# A minibinder against a DUF4314 domain-containing protein

The binder covered a surface with a helical side and a strand side on the target, a DUF4314 domain-containing protein from Bacillota. The helix offered aromatic side chains among charged ones, while the strands offered a phenylalanine and a backbone edge available for hydrogen bonding.

Target sequence, possibly a single domain of the protein: MKLPSKEKLEYLRSFYARGRIVVLGEMKDAQAPPPGTYGEIQGVDDAGNILVRWDNGSCLSLILDVDTFFIVKHRPEDIGK

Starting binder, 78 residues: MIRTYKRRDEDGNLYILNIFDEDPDNPWYHLIYIDKDGNSVALSKPVGRKLSDAEADEILRKAGEIARKIIKEYVEAQ

Here is the predicted structure of the unmutated complex.
Amino acid sequence: MKLPSKEKLEYLRSFYARGRIVVLGEMKDAQAPPPGTYGEIQGVDDAGNILVRWDNGSCLSLILDVDTFFIVKHRPEDIGK
Amino acid sequence: MIRTYKRRDEDGNLYILNIFDEDPDNPWYHLIYIDKDGNSVALSKPVGRKLSDAEADEILRKAGEIARKIIKEYVEAQ
Repeated sequence: MKLPSKEKLEYLRSFYARGRIVVLGEMKDAQAPPPGTYGEIQGVDDAGNILVRWDNGSCLSLILDVDTFFIVKHRPEDIGK
Repeated sequence: MIRTYKRRDEDGNLYILNIFDEDPDNPWYHLIYIDKDGNSVALSKPVGRKLSDAEADEILRKAGEIARKIIKEYVEAQ
């Protein structure tokens, strides 16, 4: 896998900004959180992987072209804040 | 080097297609779908060659179909 260009990293870091909320669809890892787990984006590493702090305590990164996940506006309990 | 296409459908959903042609050996696109409630789905896909404007329009036209299927399967079904 090629390392992303500076332009691609700048784009990814702008879109997948720290603090955005994600929900996991599927991840190919024995330690993966269950589908539907919420997490918070911490940033994007130099390989273009998305650093996430999952609500179940996991810190596994999302691989953009491999893992399935979704950006959401809020966690369910954050509605009304 | 980033080409951006945007459209909004009649239901208020927003589709954004970003095409990255900076590496001619590894062009790819990032498709963003934002529904009327603010939920988004992002899809990244490598392509075998640079995309023409017509090919980009086709991807954008199909994007709603793909994004709604993903949302239904993983977001609404839980």

Initially, binder N18, F20, W28, H30, I32 and A42 faced the helical side, around target K8, Y11, F15 and Y16. Binder S40 paired backbone to backbone with target I71, and binder V41, I70, Y74 and V75 gathered around target F70.

Every structure here, like every gain, loss or lack of change, was computed rather than measured. Each variant was compared with the template, meaning the best design up to that point, and all substitutions were in the binder.

## The binder's sheet and the target's helix

F20I/H30V/N39Y/I70V was predicted to be very harmful. In the template, binder F20 lay against target Y11, and binder H30 hydrogen-bonded to target Y11 and Y16. Valine cannot make those bonds, which may have contributed, but the variant could not be placed reliably on the target and no single substitution could be blamed.

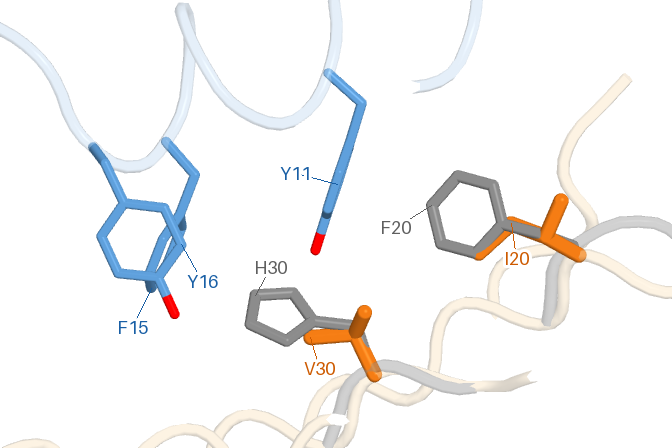
H30V and F20I near target Y11, F15 and Y16, with the variant laid onto the template's pose, old side chains in gray, new ones in orange and target residues in blue. Throughout, dashed lines are the polar contacts of just the one model drawn; the text goes by what most predictions agree on, which may be fewer bonds.

W28Y/Q78T was predicted to be harmful. Binder W28 had rested on target K8, whereas binder Q78 only grazed target G36. The variant had no dependable binding geometry, so the idea that tyrosine covered the lysine's hydrocarbon stem less well than tryptophan remained an inference.

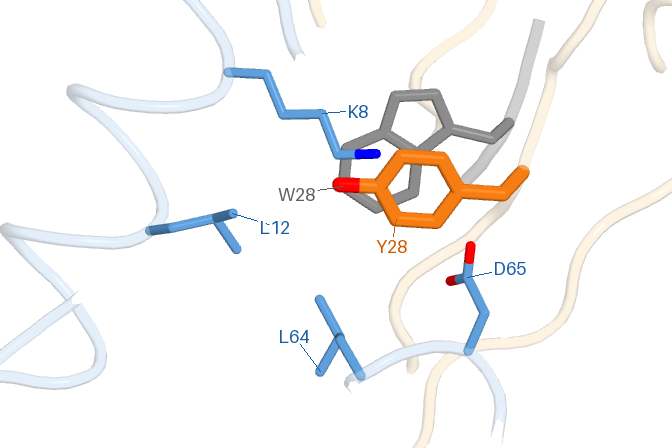
W28Y beside target K8, L12, L64 and D65.

I32V/S44N came out as harmless in the prediction, about level with the template, which was kept. Binder V32 still reached target F15, and binder N44, like the serine, touched target L64 and hydrogen-bonded to target D65. Elsewhere, binder Y74 shifted from target G25 and T68 to target V23. Both new side chains apparently did the work of the old.

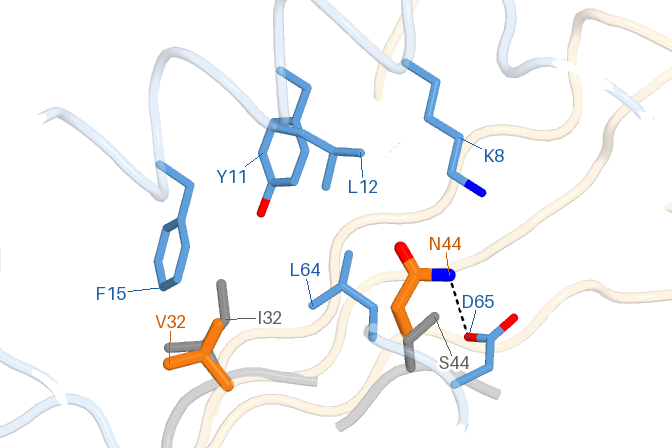
S44N and I32V with target K8, Y11, L12, F15, L64 and D65.

For E22K/W28D/D37Y/G38Q, the predicted effect was harmful, and no clear bound arrangement emerged. Of the replaced residues, only binder W28 had made substantial contact. Aspartate might in principle pair with target K8, but it lacks the broad ring surface that probably mattered there.

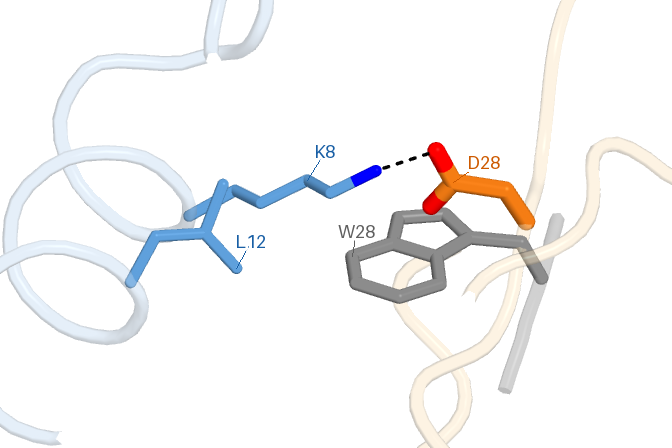
W28D next to target K8 and L12.

## Around the target's strands

E22L/I70R/Y74F/V75L was predicted to be helpful and became the template. Binder Y74 had lain on target G25, T68 and F70, whereas the phenylalanine lay on target V23 and F70. Binder R70 and L75 gave up close packing with target F70, and binder position 22 had no steady contact either way. Losing the hydroxyl may have suited the ring to this nonpolar patch, although that change was not isolated.

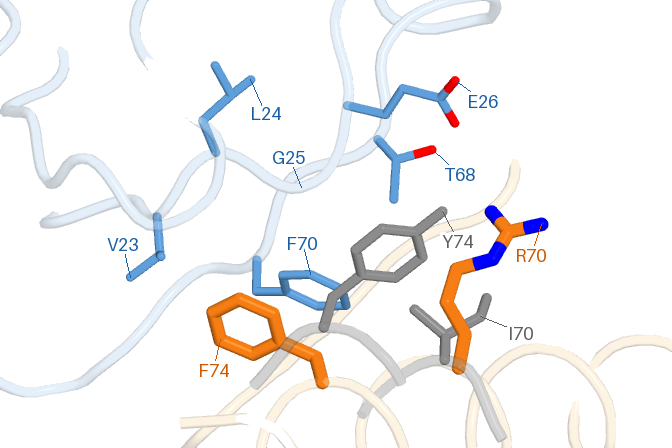
Y74F and I70R among target V23, G25, T68 and F70.

With D11E/A42P, the prediction was helpful, and both substitutions were carried forward. Binder A42 by then only brushed target Y16, but proline packed against target Y16 and F69. Binder W28 also gained contact with target L12, while binder position 11 stayed outside the interface. Proline's compact ring plausibly filled space beside the aromatic residues and stiffened the backbone.

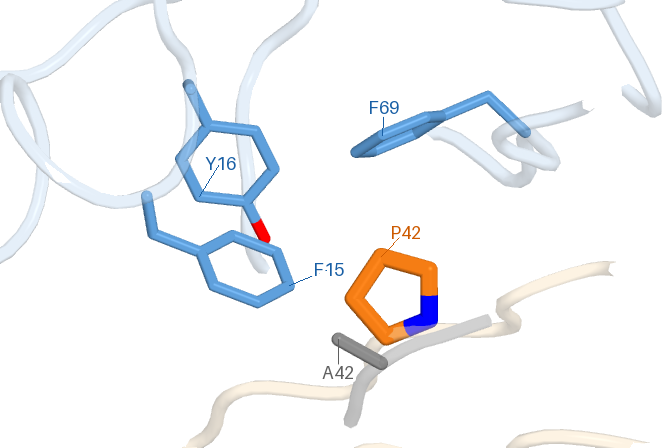
A42P with target F15, Y16 and F69.

L22F/D37L/V41I/F74Y was predicted to be strongly harmful. Binder F22 drew closer to target E7, binder L37 stayed marginal near target K73, and binder I41 retained the contact with target F70. The tyrosine kept target V23 and F70 but lost target G36, which binder F74 had reached in this template. Burying a hydroxyl may have been costly, but such small shifts did not explain the size of the decline.

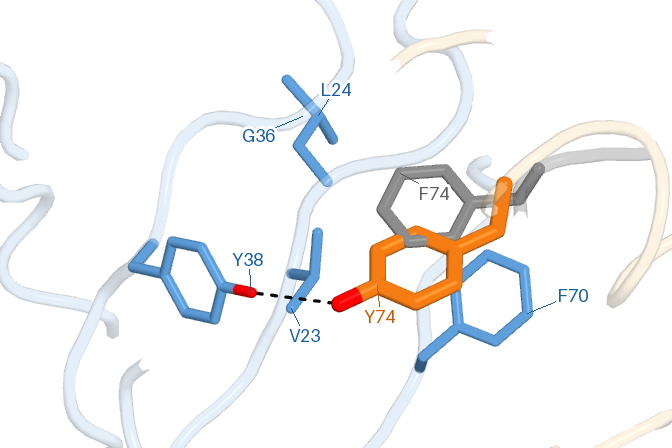
F74Y beside target V23, L24, G36, Y38 and F70.

The prediction for G38M/N39W/S44W/F74M was very harmful, with no trustworthy placement of the binder. Previously, binder G38 and N39 had skimmed the target strand around I71, binder S44 had touched target L64, and binder F74 had covered target V23, G36 and F70. Crowding along the binder's pairing strand and loss of the aromatic ring were both possible causes.

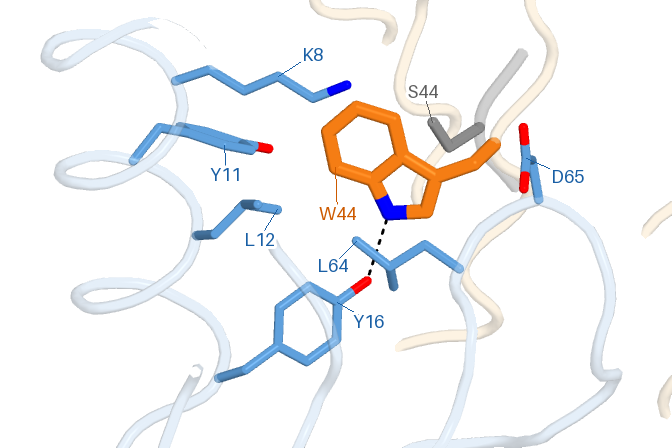
S44W amid target K8, Y11, L12, Y16, L64 and D65.

F20I/L22M/I71V/F74I was computed to be highly harmful. Binder I20 still met target Y11, binder V71 still met target F70, and binder M22 settled against target E7. Binder position 74 left target V23 and G36 for target G25, T68 and F69, while keeping target F70. Binder P42 gained target I71, and binder R70 lost target F70. Contact persisted, so branched side chains may simply have fitted less well than flat rings.

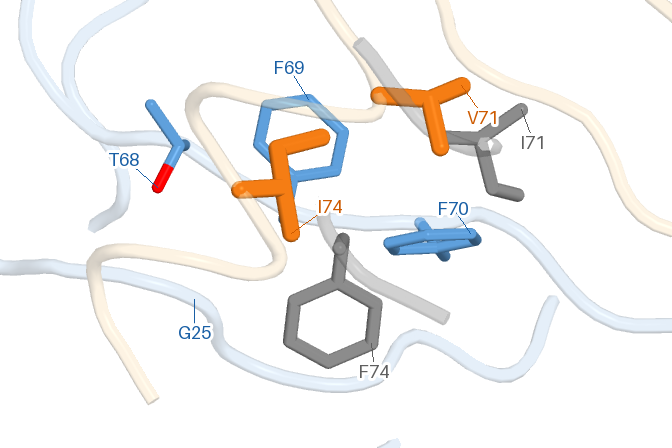
F74I and I71V near target G25, T68, F69 and F70, with the template laid onto the variant's pose.

W28Y/F74E was predicted to be severely harmful and left the binding mode uncertain. Binder W28 had spanned target K8, Y11 and L12, and binder F74 had occupied the patch around target V23. A smaller ring at the first site and a charge at the second could each have weakened nonpolar packing.

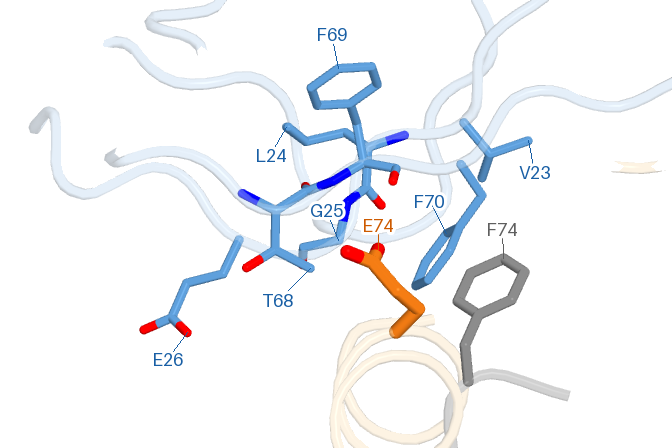
F74E near target V23, G25, E26, T68 and F70, with the variant laid onto the template's pose.

## The binder's loop and helix

N26E/I32V/N39M/R70L was predicted to be helpful, and the whole set entered the template. Binder N26 had scarcely reached target K8. The glutamate formed a salt bridge with it, packed against target P4 and S5, and hydrogen-bonded to that serine's side chain and backbone. A carboxylate generally suits the start of a helix, where backbone NH groups lack partners.

Binder M39 also packed against target F70 and V72, binder L70 added target T68, binder S40 drew closer to target I71, and binder V32 kept target F15. The benefit could therefore have been shared.

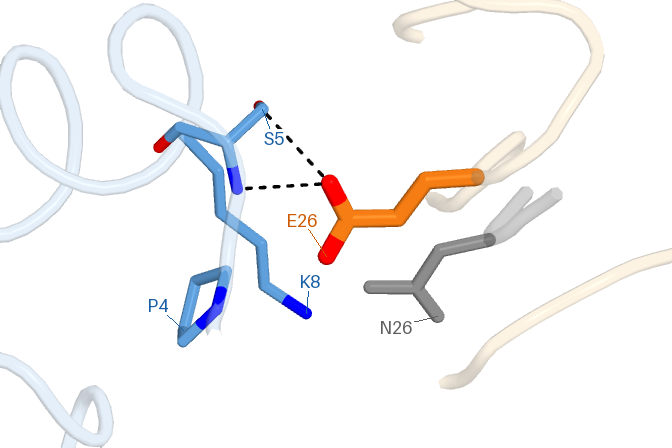
N26E with target P4, S5 and K8.

R68K/I71L had a helpful predicted effect and was adopted. Binder position 68 made no lasting contact, and binder position 71 lay against target F70 before and after. Binder F74 gained target G25, while binder S40 and L70 lost their packing with target I71 and F70, respectively. Leucine favors helices more than isoleucine does, but the contacts themselves gave no clear explanation.

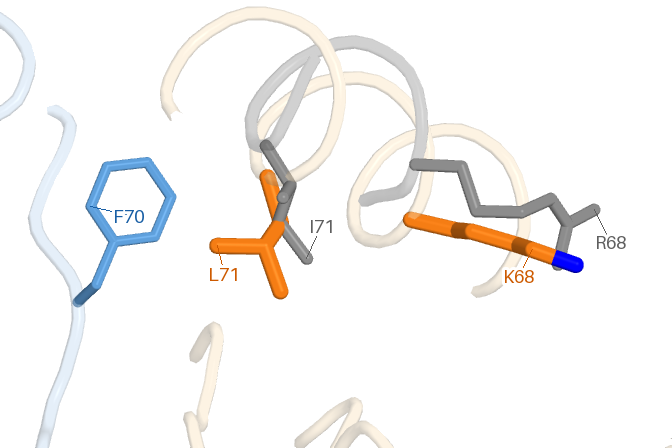
I71L and R68K with target F70.

P42E/S44M/L71I/F74K was predicted to be very harmful. Binder E42 hydrogen-bonded to target Y16 but lost target F69, binder M44 added target L12, and binder I71 kept target F70. Binder K74 formed a salt bridge with target E26 while leaving target V23 and G36. Binder L75 reached target V23 instead, and binder H30 lost its packing with target Y16. The new polar bonds apparently did not repay the loss of the proline and phenylalanine contacts.

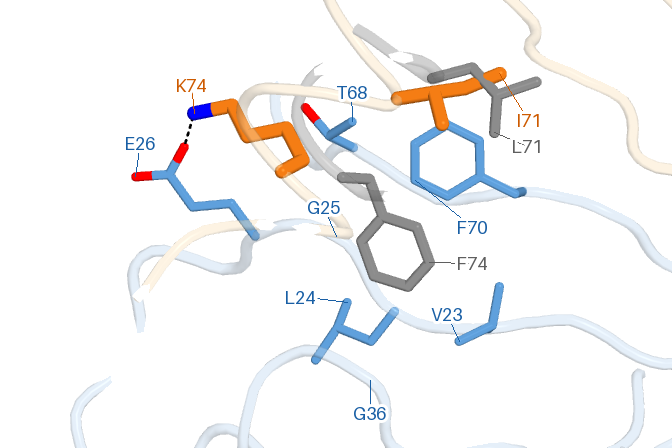
F74K and L71I among target V23, G25, E26, G36, T68 and F70.

## Across the binder's sheet and its margins

For E26R/V41D/K45E/L71Q, the predicted result was strongly harmful, and no convincing complex was obtained. Binder E26 had engaged target S5 and K8, binder V41 and L71 had flanked target F70, and binder K45 had no stable partner. Arginine may have repelled the target lysine, while aspartate and glutamine would have been poor neighbors for a phenyl ring.

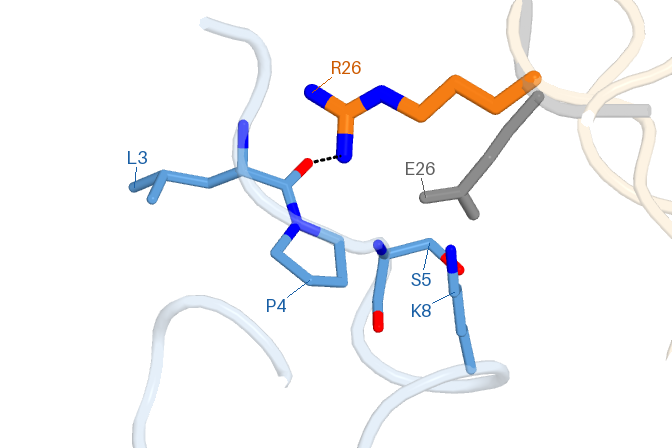
E26R beside target L3, P4, S5 and K8.

N18Y/F20V/V32A/F74V was predicted to be highly harmful. It replaced binder N18, which had hydrogen-bonded to target Y11, and shrank the side chains covering target Y11, F15 and the patch around target V23. Lost coverage on both sides was a likely cause, though the variant's position was too uncertain to confirm it.

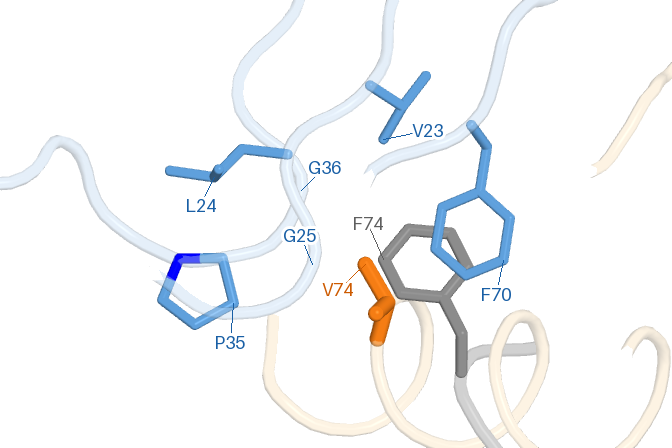
F74V with target V23, G25, P35, G36 and F70.

G38D/V41Y was harmful in the prediction and was not kept. Binder D38 packed against target K73, which glycine had hardly touched, but formed no salt bridge. Binder Y41 added target T68 to the existing contact with target F70, and binder P42 gained target I71. These gains did not explain the result; replacing a flexible glycine or enlarging the valine may have strained the binder.

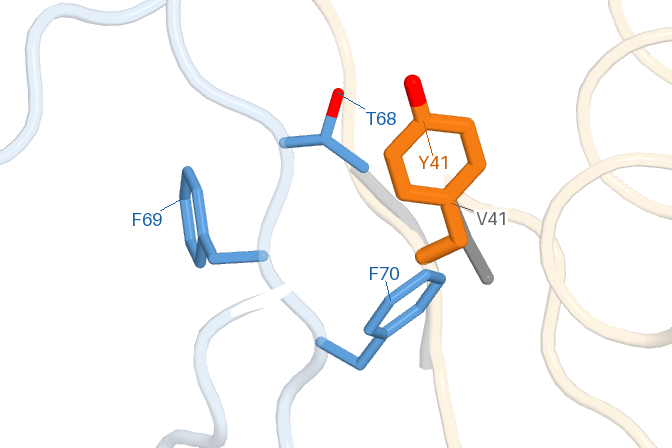
V41Y beside target T68, F69 and F70.

## The whole interface

The best design was the template produced by R68K/I71L, predicted to be far better than the start. It carried D11E/E22L/N26E/I32V/N39M/A42P/R68K/I70L/I71L/Y74F/V75L, and its interface was modelled with confidence.

Final binder: MIRTYKRRDEEGNLYILNIFDLDPDEPWYHLVYIDKDGMSVPLSKPVGRKLSDAEADEILRKAGEIAKKLLKEFLEAQ

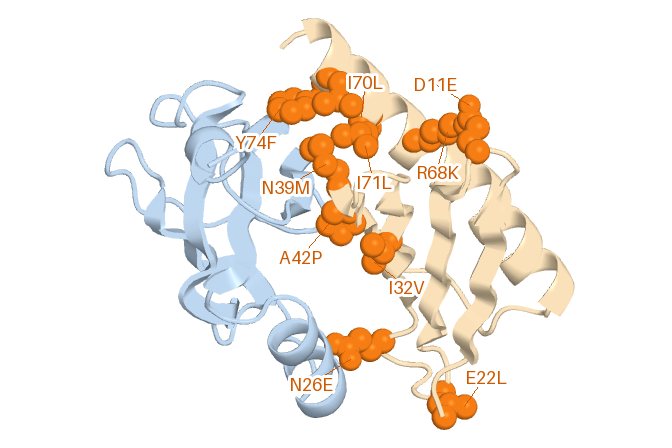
The final complex, with the target in pale blue, the binder in pale orange and side chains that differ from the start as orange spheres.

On the helical side, the predictions favored aromatic binder residues F20 and W28 over target K8, Y11 and L12, with binder N18 and H30 supplying hydrogen bonds to the target tyrosines. Valine or isoleucine at binder position 32 served to cover target F15. Glutamate at binder position 26 hydrogen-bonded to target S5, although its salt bridge with target K8 was absent from the final model.

On the strand side, they favored backbone pairing between binder S40 and target I71, proline at binder position 42 against target Y16 and F69, and a small polar residue at binder position 44 beside target L64. Nonpolar binder M39 covered target V72, and binder V41, L71 and F74 enclosed target F70, with F74 extending to target V23, G25 and G36.

The predictions disfavored variants that replaced binder F74, shrank binder F20, W28 or H30, put bulk at binder positions 38 or 44, or made binder positions 41 and 71 polar. Because substitutions always came in groups, each preference remained an inference. Overall, the predictions favored closely fitted nonpolar contacts and well-placed hydrogen bonds, and an extra contact or salt bridge alone was no sign of a better design.